Mutational analysis of a nanobody designed against a Mammaliicoccus thioredoxin family protein

The starting design was a 125-residue nanobody that lay with its CDR3 extended along the loops of a thioredoxin family protein from Mammaliicoccus, while CDR1, CDR2 and part of the framework covered an adjoining helix. All structures and outcomes here were computed rather than measured, so every effect on binding should be read as a prediction.

Target sequence: MTKNLLFGSPTCQPCKALKEKLVDLGYEFEYVDCAETPDMAAKYGVMSTPTLIKVDENGATIKRVTGQGAAFAMAQEDK

Starting design: QVQLVESGGGSVQAGGSLRLSCAASGSISSINAFGWFRQAPGKEREGVAALITGSGTAYYANSVKGRFTVSLDNAKNTVYLQMNSLKPEDTALYYCAAIRTTVGADGSLKFYYYWGQGTQVTVSA

Predicted structure:
């Protein structure tokens, strides 16, 4: 089973906008707060928020994109 | 630039203890967090513990909670990982990381990572 991780933070306006768009799209994801869990951001080498990463059952990266526009586009294709 | 040098690794029997050290130098005043990570053969690197420099708040992976303690000695610019009640599954190469976080005008976060060379921990059954 694959899953989607959305890396963001409470201060990040494009993260907030993306999160709302993903919910409206019906796209399932787990939200990761990078301010609260910097070790998770480091584990996946997240360079900035928002970053959307699809992982396999072992947590290995299948696909990743950074930025609101690219992430929404990835979610639309994946839907 | 930030330089990190780990030490303190070694071999111990299950139930034993080790303390890892990570000496930090360079432009460390702007570092927002230090972290300890580990990678076992054939596995992905995983976060073990993190320490937020401003608040002093520590975070731990569930697998190490209650056994490992991260701390910072500001006078020596050295981060420690105290590892107690060690288990064979704790065997891994342990890395120290320094994390600089900046906030853009739109509130987005940007992360800059500095890594040490790693120190080996081996726990025998």
């Amino acid at each position: 089973m694959t899953k989607n991780l959305l890396f963001g933070s409470p201060t990040c306006q494009p993260c907030k906008a993306l999160k709302e768009k993903l919910v409206d799209l019906g796209y399932e994801f787990e939200y990761v707060d990078c301010a609260e869990t910097p070790d998770m951001a480091a584990k996946y080498g997240v360079m900035s928020t928002p970053t959307l990463i699809k992982v396999d059952e072992n947590g290995a990266t299948i696909k990743r994109v950074t930025g609101q526009g690219a992430a929404f586009a990835m979610a639309q294709e994946d839907k | 630039q930030v330089q990190l040098v780990e030490s303190g690794g070694g071999s111990v029997q299950a139930g034993g203890s080790l303390r890892l050290s990570c000496a930090a130098s360079g432009s460390i005043s702007s570092i927002n967090a230090f972290g300890w990570f580990r990678q076992a053969p054939g596995k992905e690197r995983e976060g073990v513990a993190a320490l937020i420099t401003g608040s002093g708040t520590a975070y731990y992976a569930n697998s190490v909670k209650g056994r490992f303690t991260v701390s910072l000695d500001n006078a020596k610019n050295t981060v420690y990982l105290q590892m107690n009640s060690l288990k064979p599954e704790d065997t891994a190469l342990y890395y120290c990381a320094a994390i600089r976080t900046t906030v853009g005008a739109d509130g987005s976060l940007k992360f800059y990572y500095y890594w040490g060379q790693g120190t080996q921990v081996t726990v025998s059954a």

Residues are numbered sequentially along each chain, not by an antibody scheme. In CDR3, the binder's D106 and G107 hydrogen-bonded to the target backbone at T11 to Q13, while L109 and F111 paired backbone to backbone with target T49 and M47. Binder Y113 lay against target A41, A42 and M47. Nearby, binder A33, I52 and I99 gathered around target P38, F37 rested on D39 and A42, and Y59 hydrogen-bonded to E36. Each variant was made from, and compared with, the best design so far, called the current lead.

In round 1, Y113->R gave a poorer predicted binder. The tyrosine had packed against the target and hydrogen-bonded to the backbone of A41, A42 and V46, whereas the arginine variant could not be placed reliably. A flexible, charged side chain probably suited this largely nonpolar patch less well than a ring.

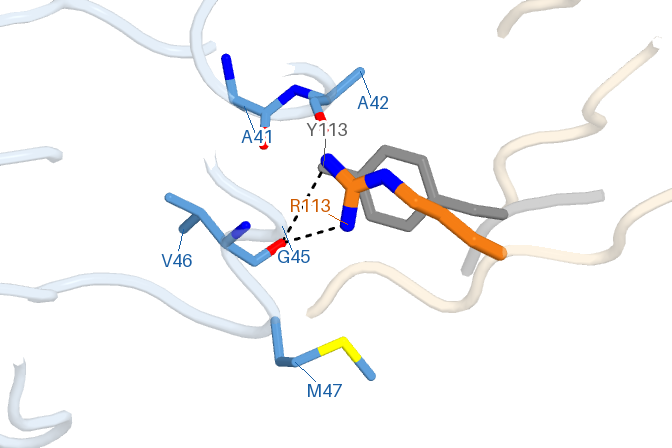
Y113->R beside target A41, A42 and G45 to M47, with the old side chain gray, the new one orange and target residues blue. Each close-up shows one of several predicted models, with close polar atoms joined by dashes; the text follows the consensus of the predictions, so the two can differ.

Round 2 combined L109->Y + Y112->R + Y113->F, and predicted binding was improved. Y109 kept the leucine's hydrogen bonds to target T49 and extended its packing from S9 and T49 to P10, C34 and A35. F113 gave up the tyrosine's hydrogen bonds and lay on A42, G45 and V46, while position 112 had no persistent contact in either form. Binder G107 exchanged its bonds to T11 and C12 for one to S9, and F111 reached A41. Broader aromatic packing may have helped, although this round could not apportion the credit. All three mutations were carried forward.

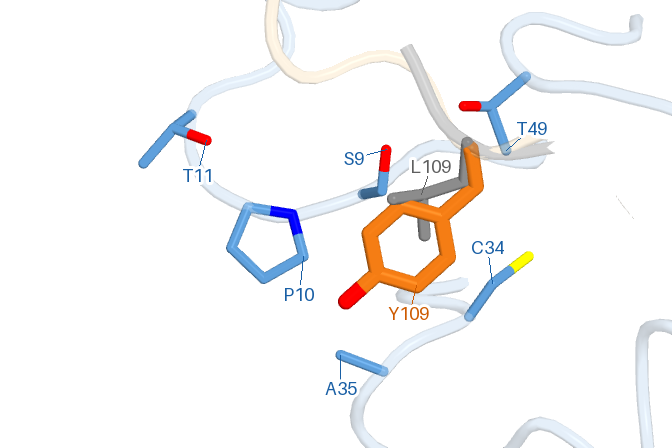
L109->Y with target S9 to T11, C34, A35 and T49.

The round 3 variant, S108->I + K110->P + F113->G, scored far below the current lead. Binder S108 and K110 had only grazed the target, around C12 and M47 respectively, and no trustworthy complex emerged after the change. Glycine removed the ring covering G45 and V46, and proline may have distorted the backbone between the paired residues 109 and 111, but no single cause could be assigned.

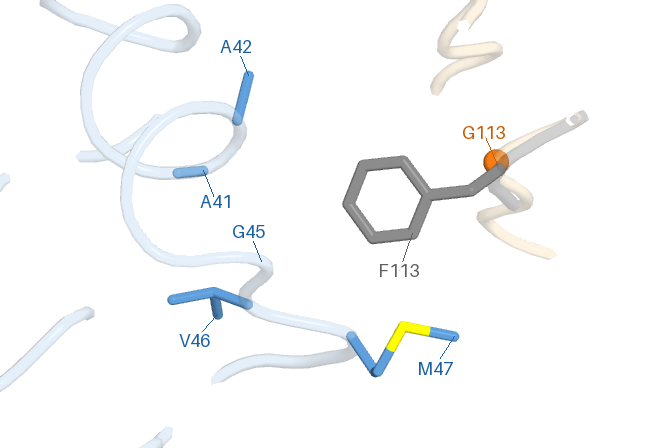
F113->G overlaid on the earlier pose, with target A41, A42 and G45 to M47.

For F111->Y in round 4, the predicted effect was strongly negative. The phenylalanine had sat among target C34, A41 and V46 to T49, and the variant had no well-defined placement. Since tyrosine adds only a hydroxyl, this site probably lacked either the room or a partner for a polar group.

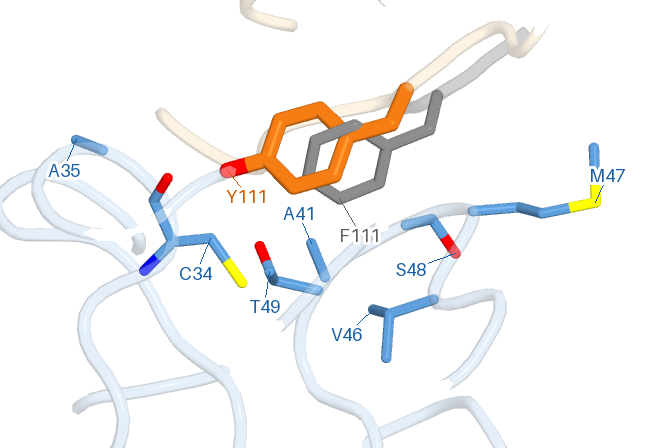
F111->Y among target C34, A35, A41 and V46 to T49.

Round 5 tested I99->M in CDR3, and predicted binding was reduced. The isoleucine had only brushed target A42, yet with methionine the binding mode became uncertain. So light a contact did not explain the result; the branched side chain may have helped to support the loop.

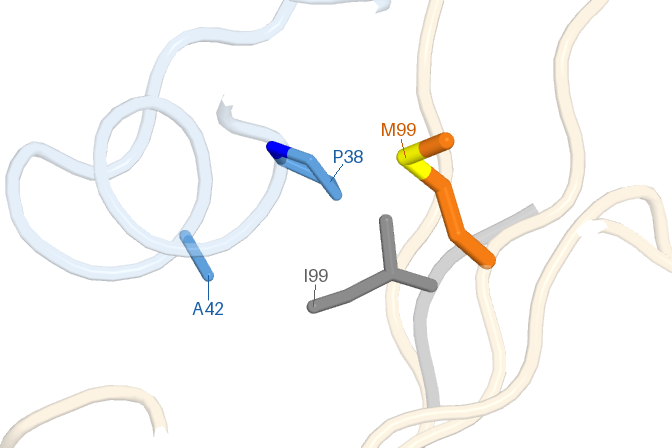
I99->M near target P38 and A42.

In round 6, S30->I in CDR1 produced a better predicted binder. Neither residue touched the target consistently, but new packing appeared between binder E44 and target A60, and between binder A50 and target D39. The benefit was presumably indirect, perhaps a small change in how the nanobody sat. This variant became the current lead.

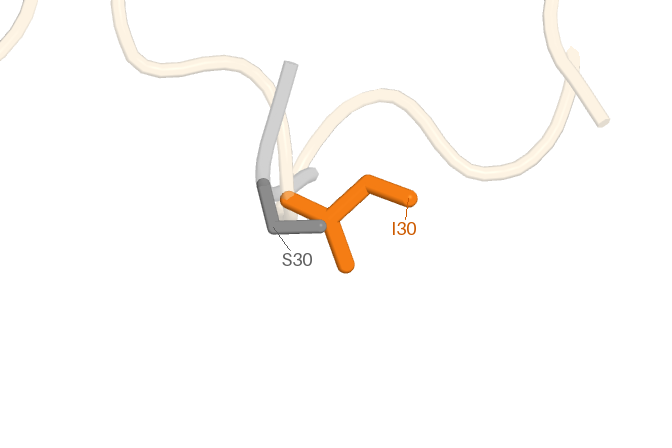
S30->I, with no target residue near enough to be drawn.

Round 7 applied I99->M to this new background, where it scored far below the current lead. Here the isoleucine had packed on target P38 and A42, and methionine again left the complex unresolved. Both results suggested that a compact, branched residue fitted beside the helix better than a longer, more flexible one.

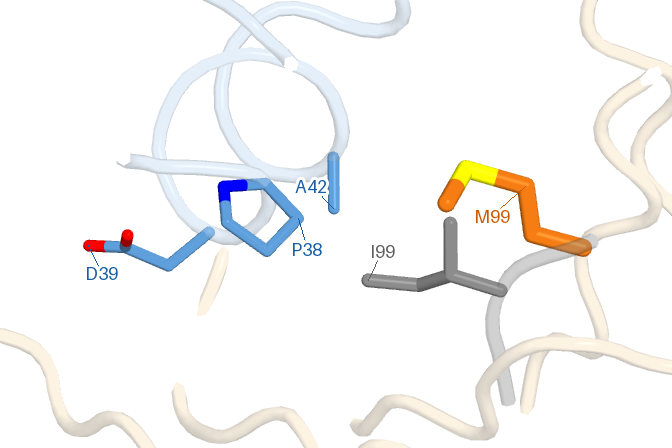
I99->M beside target P38, D39 and A42.

With D106->P + S108->A + Y109->Q in round 8, predicted binding was greatly reduced. Binder D106 had shared a backbone hydrogen bond with target Q13 and packed on Q13 and P14, while S108 had been marginal. The variant gave no dependable pose. Proline restricts the backbone and lacks an amide hydrogen, and glutamine removed the ring lying on C34 and A35, so either might have contributed.

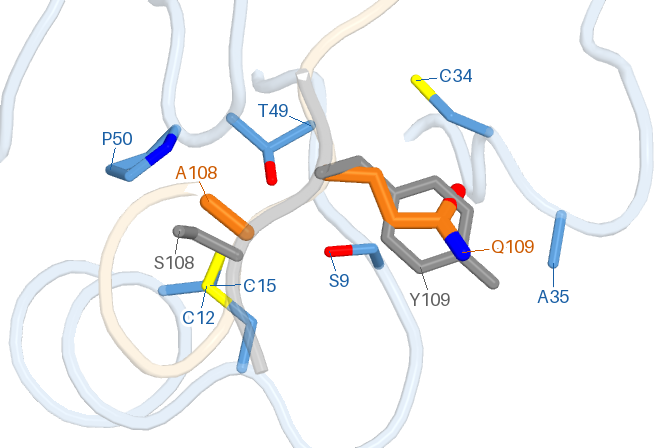
Y109->Q and S108->A overlaid on the earlier pose, with target S9, C12, C15, C34, A35, T49 and P50.

Round 9 made D106->T alone and yielded a much poorer predicted binder. The aspartate's contacts with target Q13 and P14 gave way to an uncertain placement. Its hydrogen bond had run through the backbone, so the side chain probably mattered in another way, perhaps by shaping the turn or by setting a negative charge near the start of the target helix.

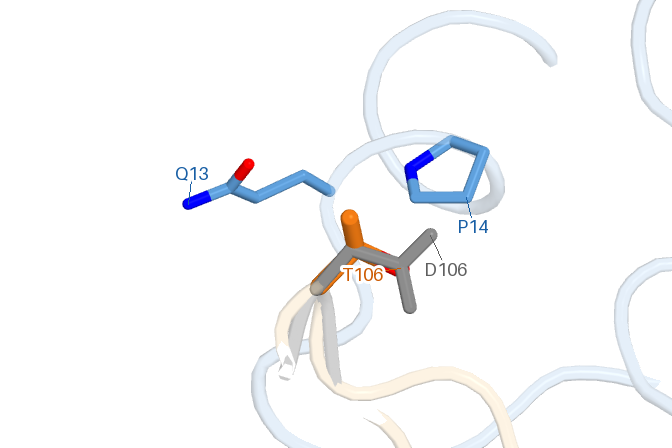
D106->T beside target Q13 and P14.

In round 10, the predicted effect of I99->N + S108->D + Y109->S was strongly negative. The variant, which could not be positioned with confidence, put small polar residues where I99 had packed on target P38 and A42 and where Y109 had spanned S9 to A35. It also brought a charge near C12. Lost nonpolar packing was a plausible cause, though the mutations were not separated.

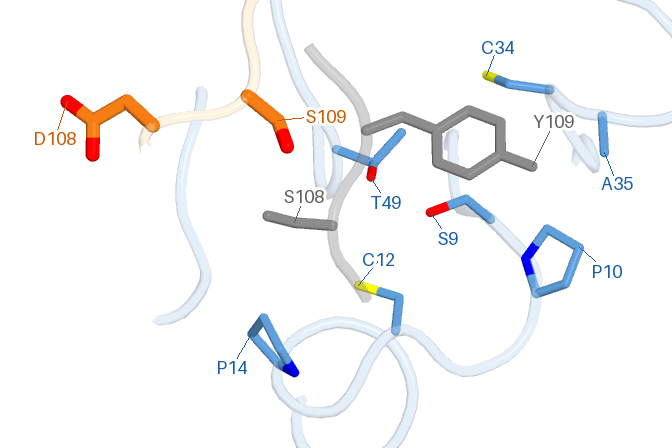
Y109->S and S108->D overlaid on the earlier pose, with target S9, P10, C12, P14, C34, A35 and T49.

Y109->R, in round 11, scored far below the current lead. Arginine could in principle have kept the backbone pairing with target T49, but no credible arrangement was found. The uncharged surface at P10, C34 and A35 seemed to prefer a hydrophobic side chain, as both leucine and tyrosine had provided.

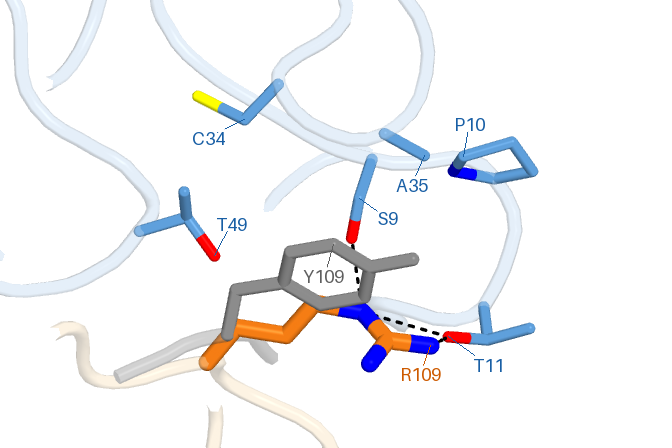
Y109->R with target S9 to T11, C34, A35 and T49.

Round 12 introduced S108->L, and predicted binding was sharply reduced. The serine had made only glancing contact with target S9, C12, P14 and T49, and the leucine variant had no settled pose. Lying close to all of these residues, the position may have had little room for a larger side chain.

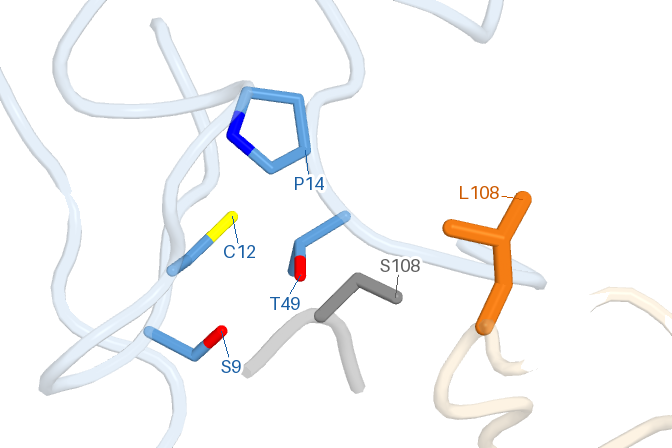
S108->L overlaid on the earlier pose, with target S9, C12, P14 and T49.

In round 13, Y59->H in CDR2 gave a much better predicted binder. By this stage the tyrosine only skimmed target E36, and histidine lightly touched both E36 and D39. These contacts hardly accounted for so large a gain, although a smaller polar ring may have been easier to accommodate beside the acidic residues. H59 was retained.

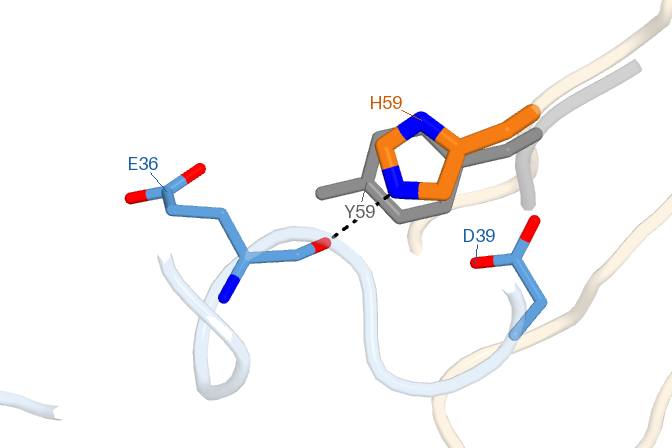
Y59->H near target E36 and D39.

Round 14 restored a starting residue with F113->Y, and the predicted effect was negative. Both rings packed on target A41, A42 and G45 to M47. Tyrosine added hydrogen bonds to the backbone of A41 and V46, while binder W115 lost its contact with A42. The new bonds may not have repaid the cost of taking the hydroxyl out of water. In this background, at least, phenylalanine was preferred.

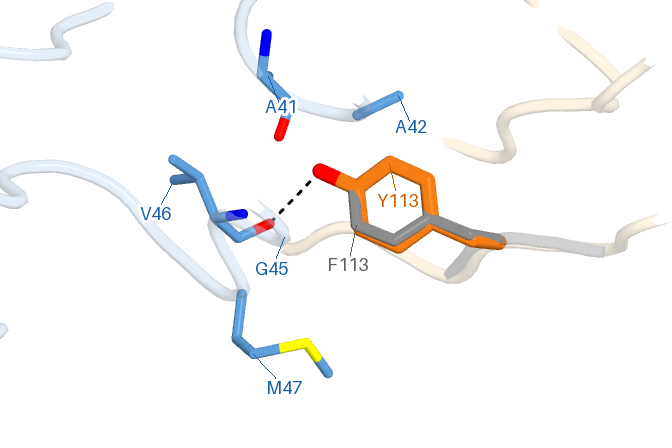
F113->Y against target A41, A42 and G45 to M47.

The round 15 mutation, A33->L in CDR1, scored above the current lead. Alanine had touched target P38, and leucine reached D39 as well, probably filling space against the helix. The neighbouring contacts rearranged: binder F37 moved from target D39, A42 and K43 to G45, while binder A50 gained A42 and K43. L33 joined the current lead.

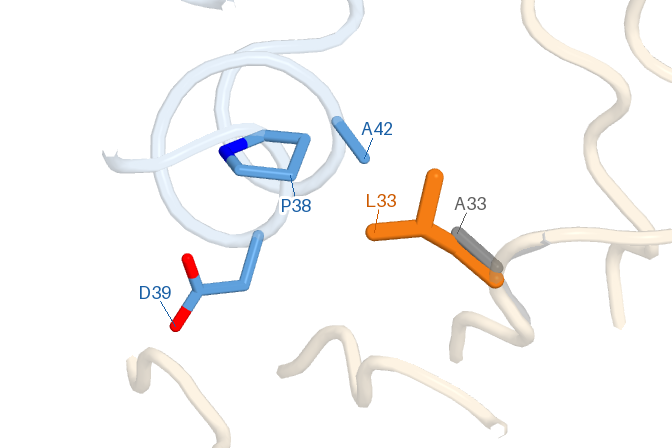
A33->L with target P38, D39 and A42, the old binder overlaid on the new pose.

After H59->Q in round 16, predicted binding was greatly reduced. In the current lead, histidine now packed on target D39, M40 and K43 and made a hydrogen bond to D39 involving the backbone. Glutamine packed on E36 instead, and the nanobody shifted. Binder A50 lost D39 and A42, and F37 moved from G45 back to A42, while F111 gained S48 and F113 gained A42. With tyrosine also inferior here, the size and shape of the histidine ring appeared to matter more than polarity alone.

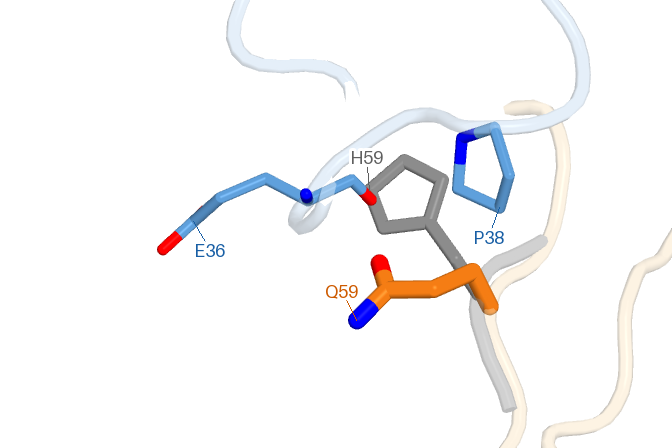
H59->Q with target E36 and P38, the old binder overlaid on the new pose.

Round 17 tested V103->T in CDR3, and predicted binding was essentially unchanged. Both of these similarly shaped residues only grazed target T11, which probably left the added hydroxyl with little to do. Valine was kept.

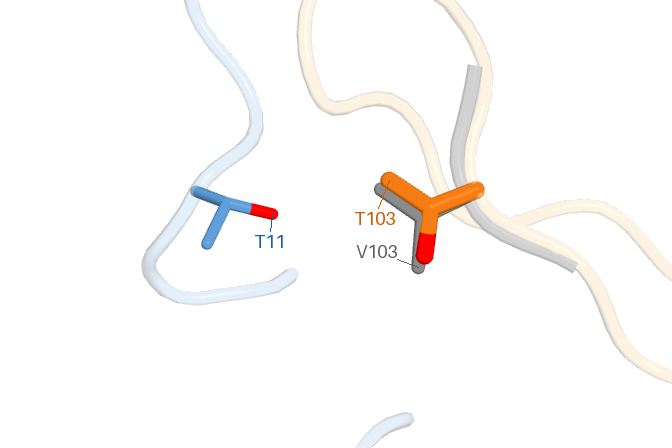
V103->T near target T11.

In round 18, L33->I + G107->R + F113->E made a far poorer predicted binder, with no reliable pose. L33 had covered target P38 and D39, G107 had hydrogen-bonded to T11 and C12, and F113 had lain on G45 and M47. Arginine may have strained the glycine turn, and glutamate put a charge on a nonpolar patch, but the individual effects remained unknown.

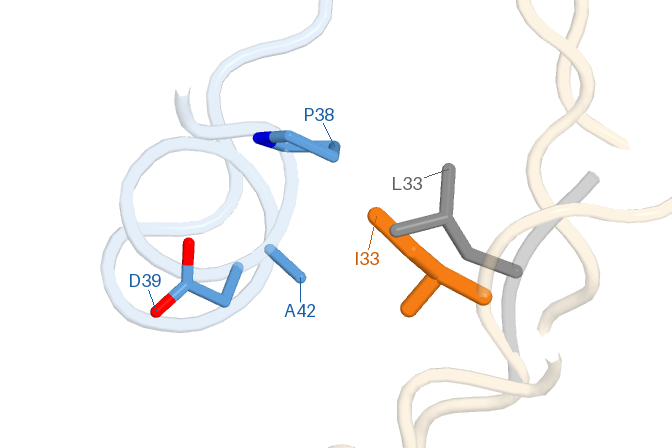
L33->I beside target P38, D39 and A42.

For T57->N in CDR2, in round 19, the predicted effect was about neutral. Threonine and asparagine each touched target D39 only faintly, consistent with a peripheral position that accepted either small polar residue. Threonine stayed in place.

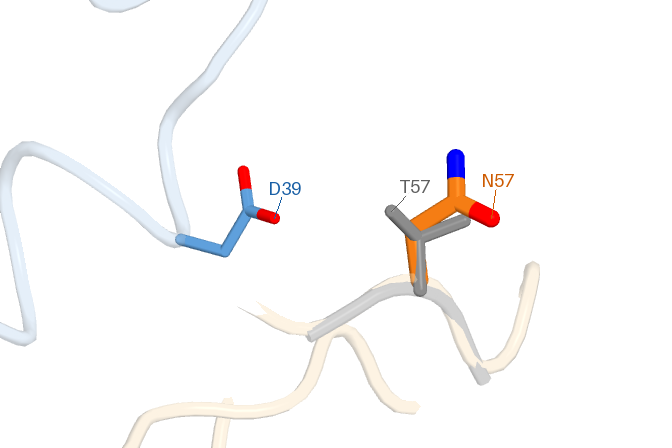
T57->N near target D39.

The best design overall was the one from round 15, carrying S30->I + A33->L + Y59->H + L109->Y + Y112->R + Y113->F. It was a far better predicted binder than the starting design, and its interface was modelled with confidence.

Final design: QVQLVESGGGSVQAGGSLRLSCAASGSISIINLFGWFRQAPGKEREGVAALITGSGTAHYANSVKGRFTVSLDNAKNTVYLQMNSLKPEDTALYYCAAIRTTVGADGSYKFRFYWGQGTQVTVSA

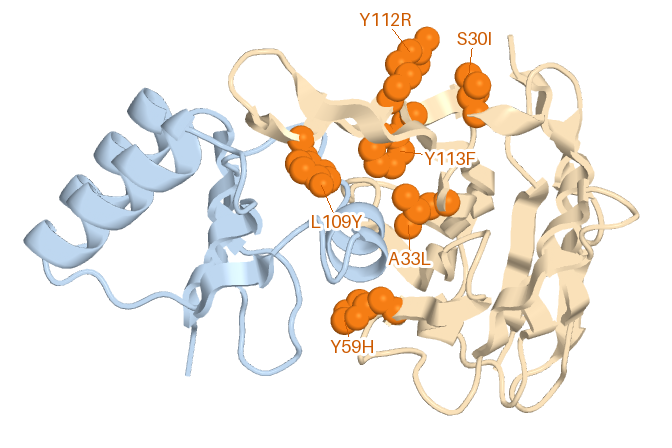
The final complex, with the target pale blue, the binder pale orange and side chains that differ from the start as orange spheres.

Taken together, the predictions favored a CDR3 that paired its backbone with the target at T11 to Q13, M47 and T49. Along this loop they favored aspartate at binder position 106, small residues at 107 and 108, a hydrophobic residue such as tyrosine at 109 over target C34 and A35, and phenylalanine at 111 and 113 against the surface around M47. On the target helix from P38 to K43, they favored leucine at binder position 33 and histidine at 59, accompanied by A50 and I52. Isoleucine was preferred at 99 and, apparently indirectly, at 30, while 57 and 103 tolerated conservative changes. The predictions argued against arginine at 109 or 113, a hydroxyl on the ring at 111 or 113, bulk at 108, threonine at 106, methionine at 99 and glutamine at 59.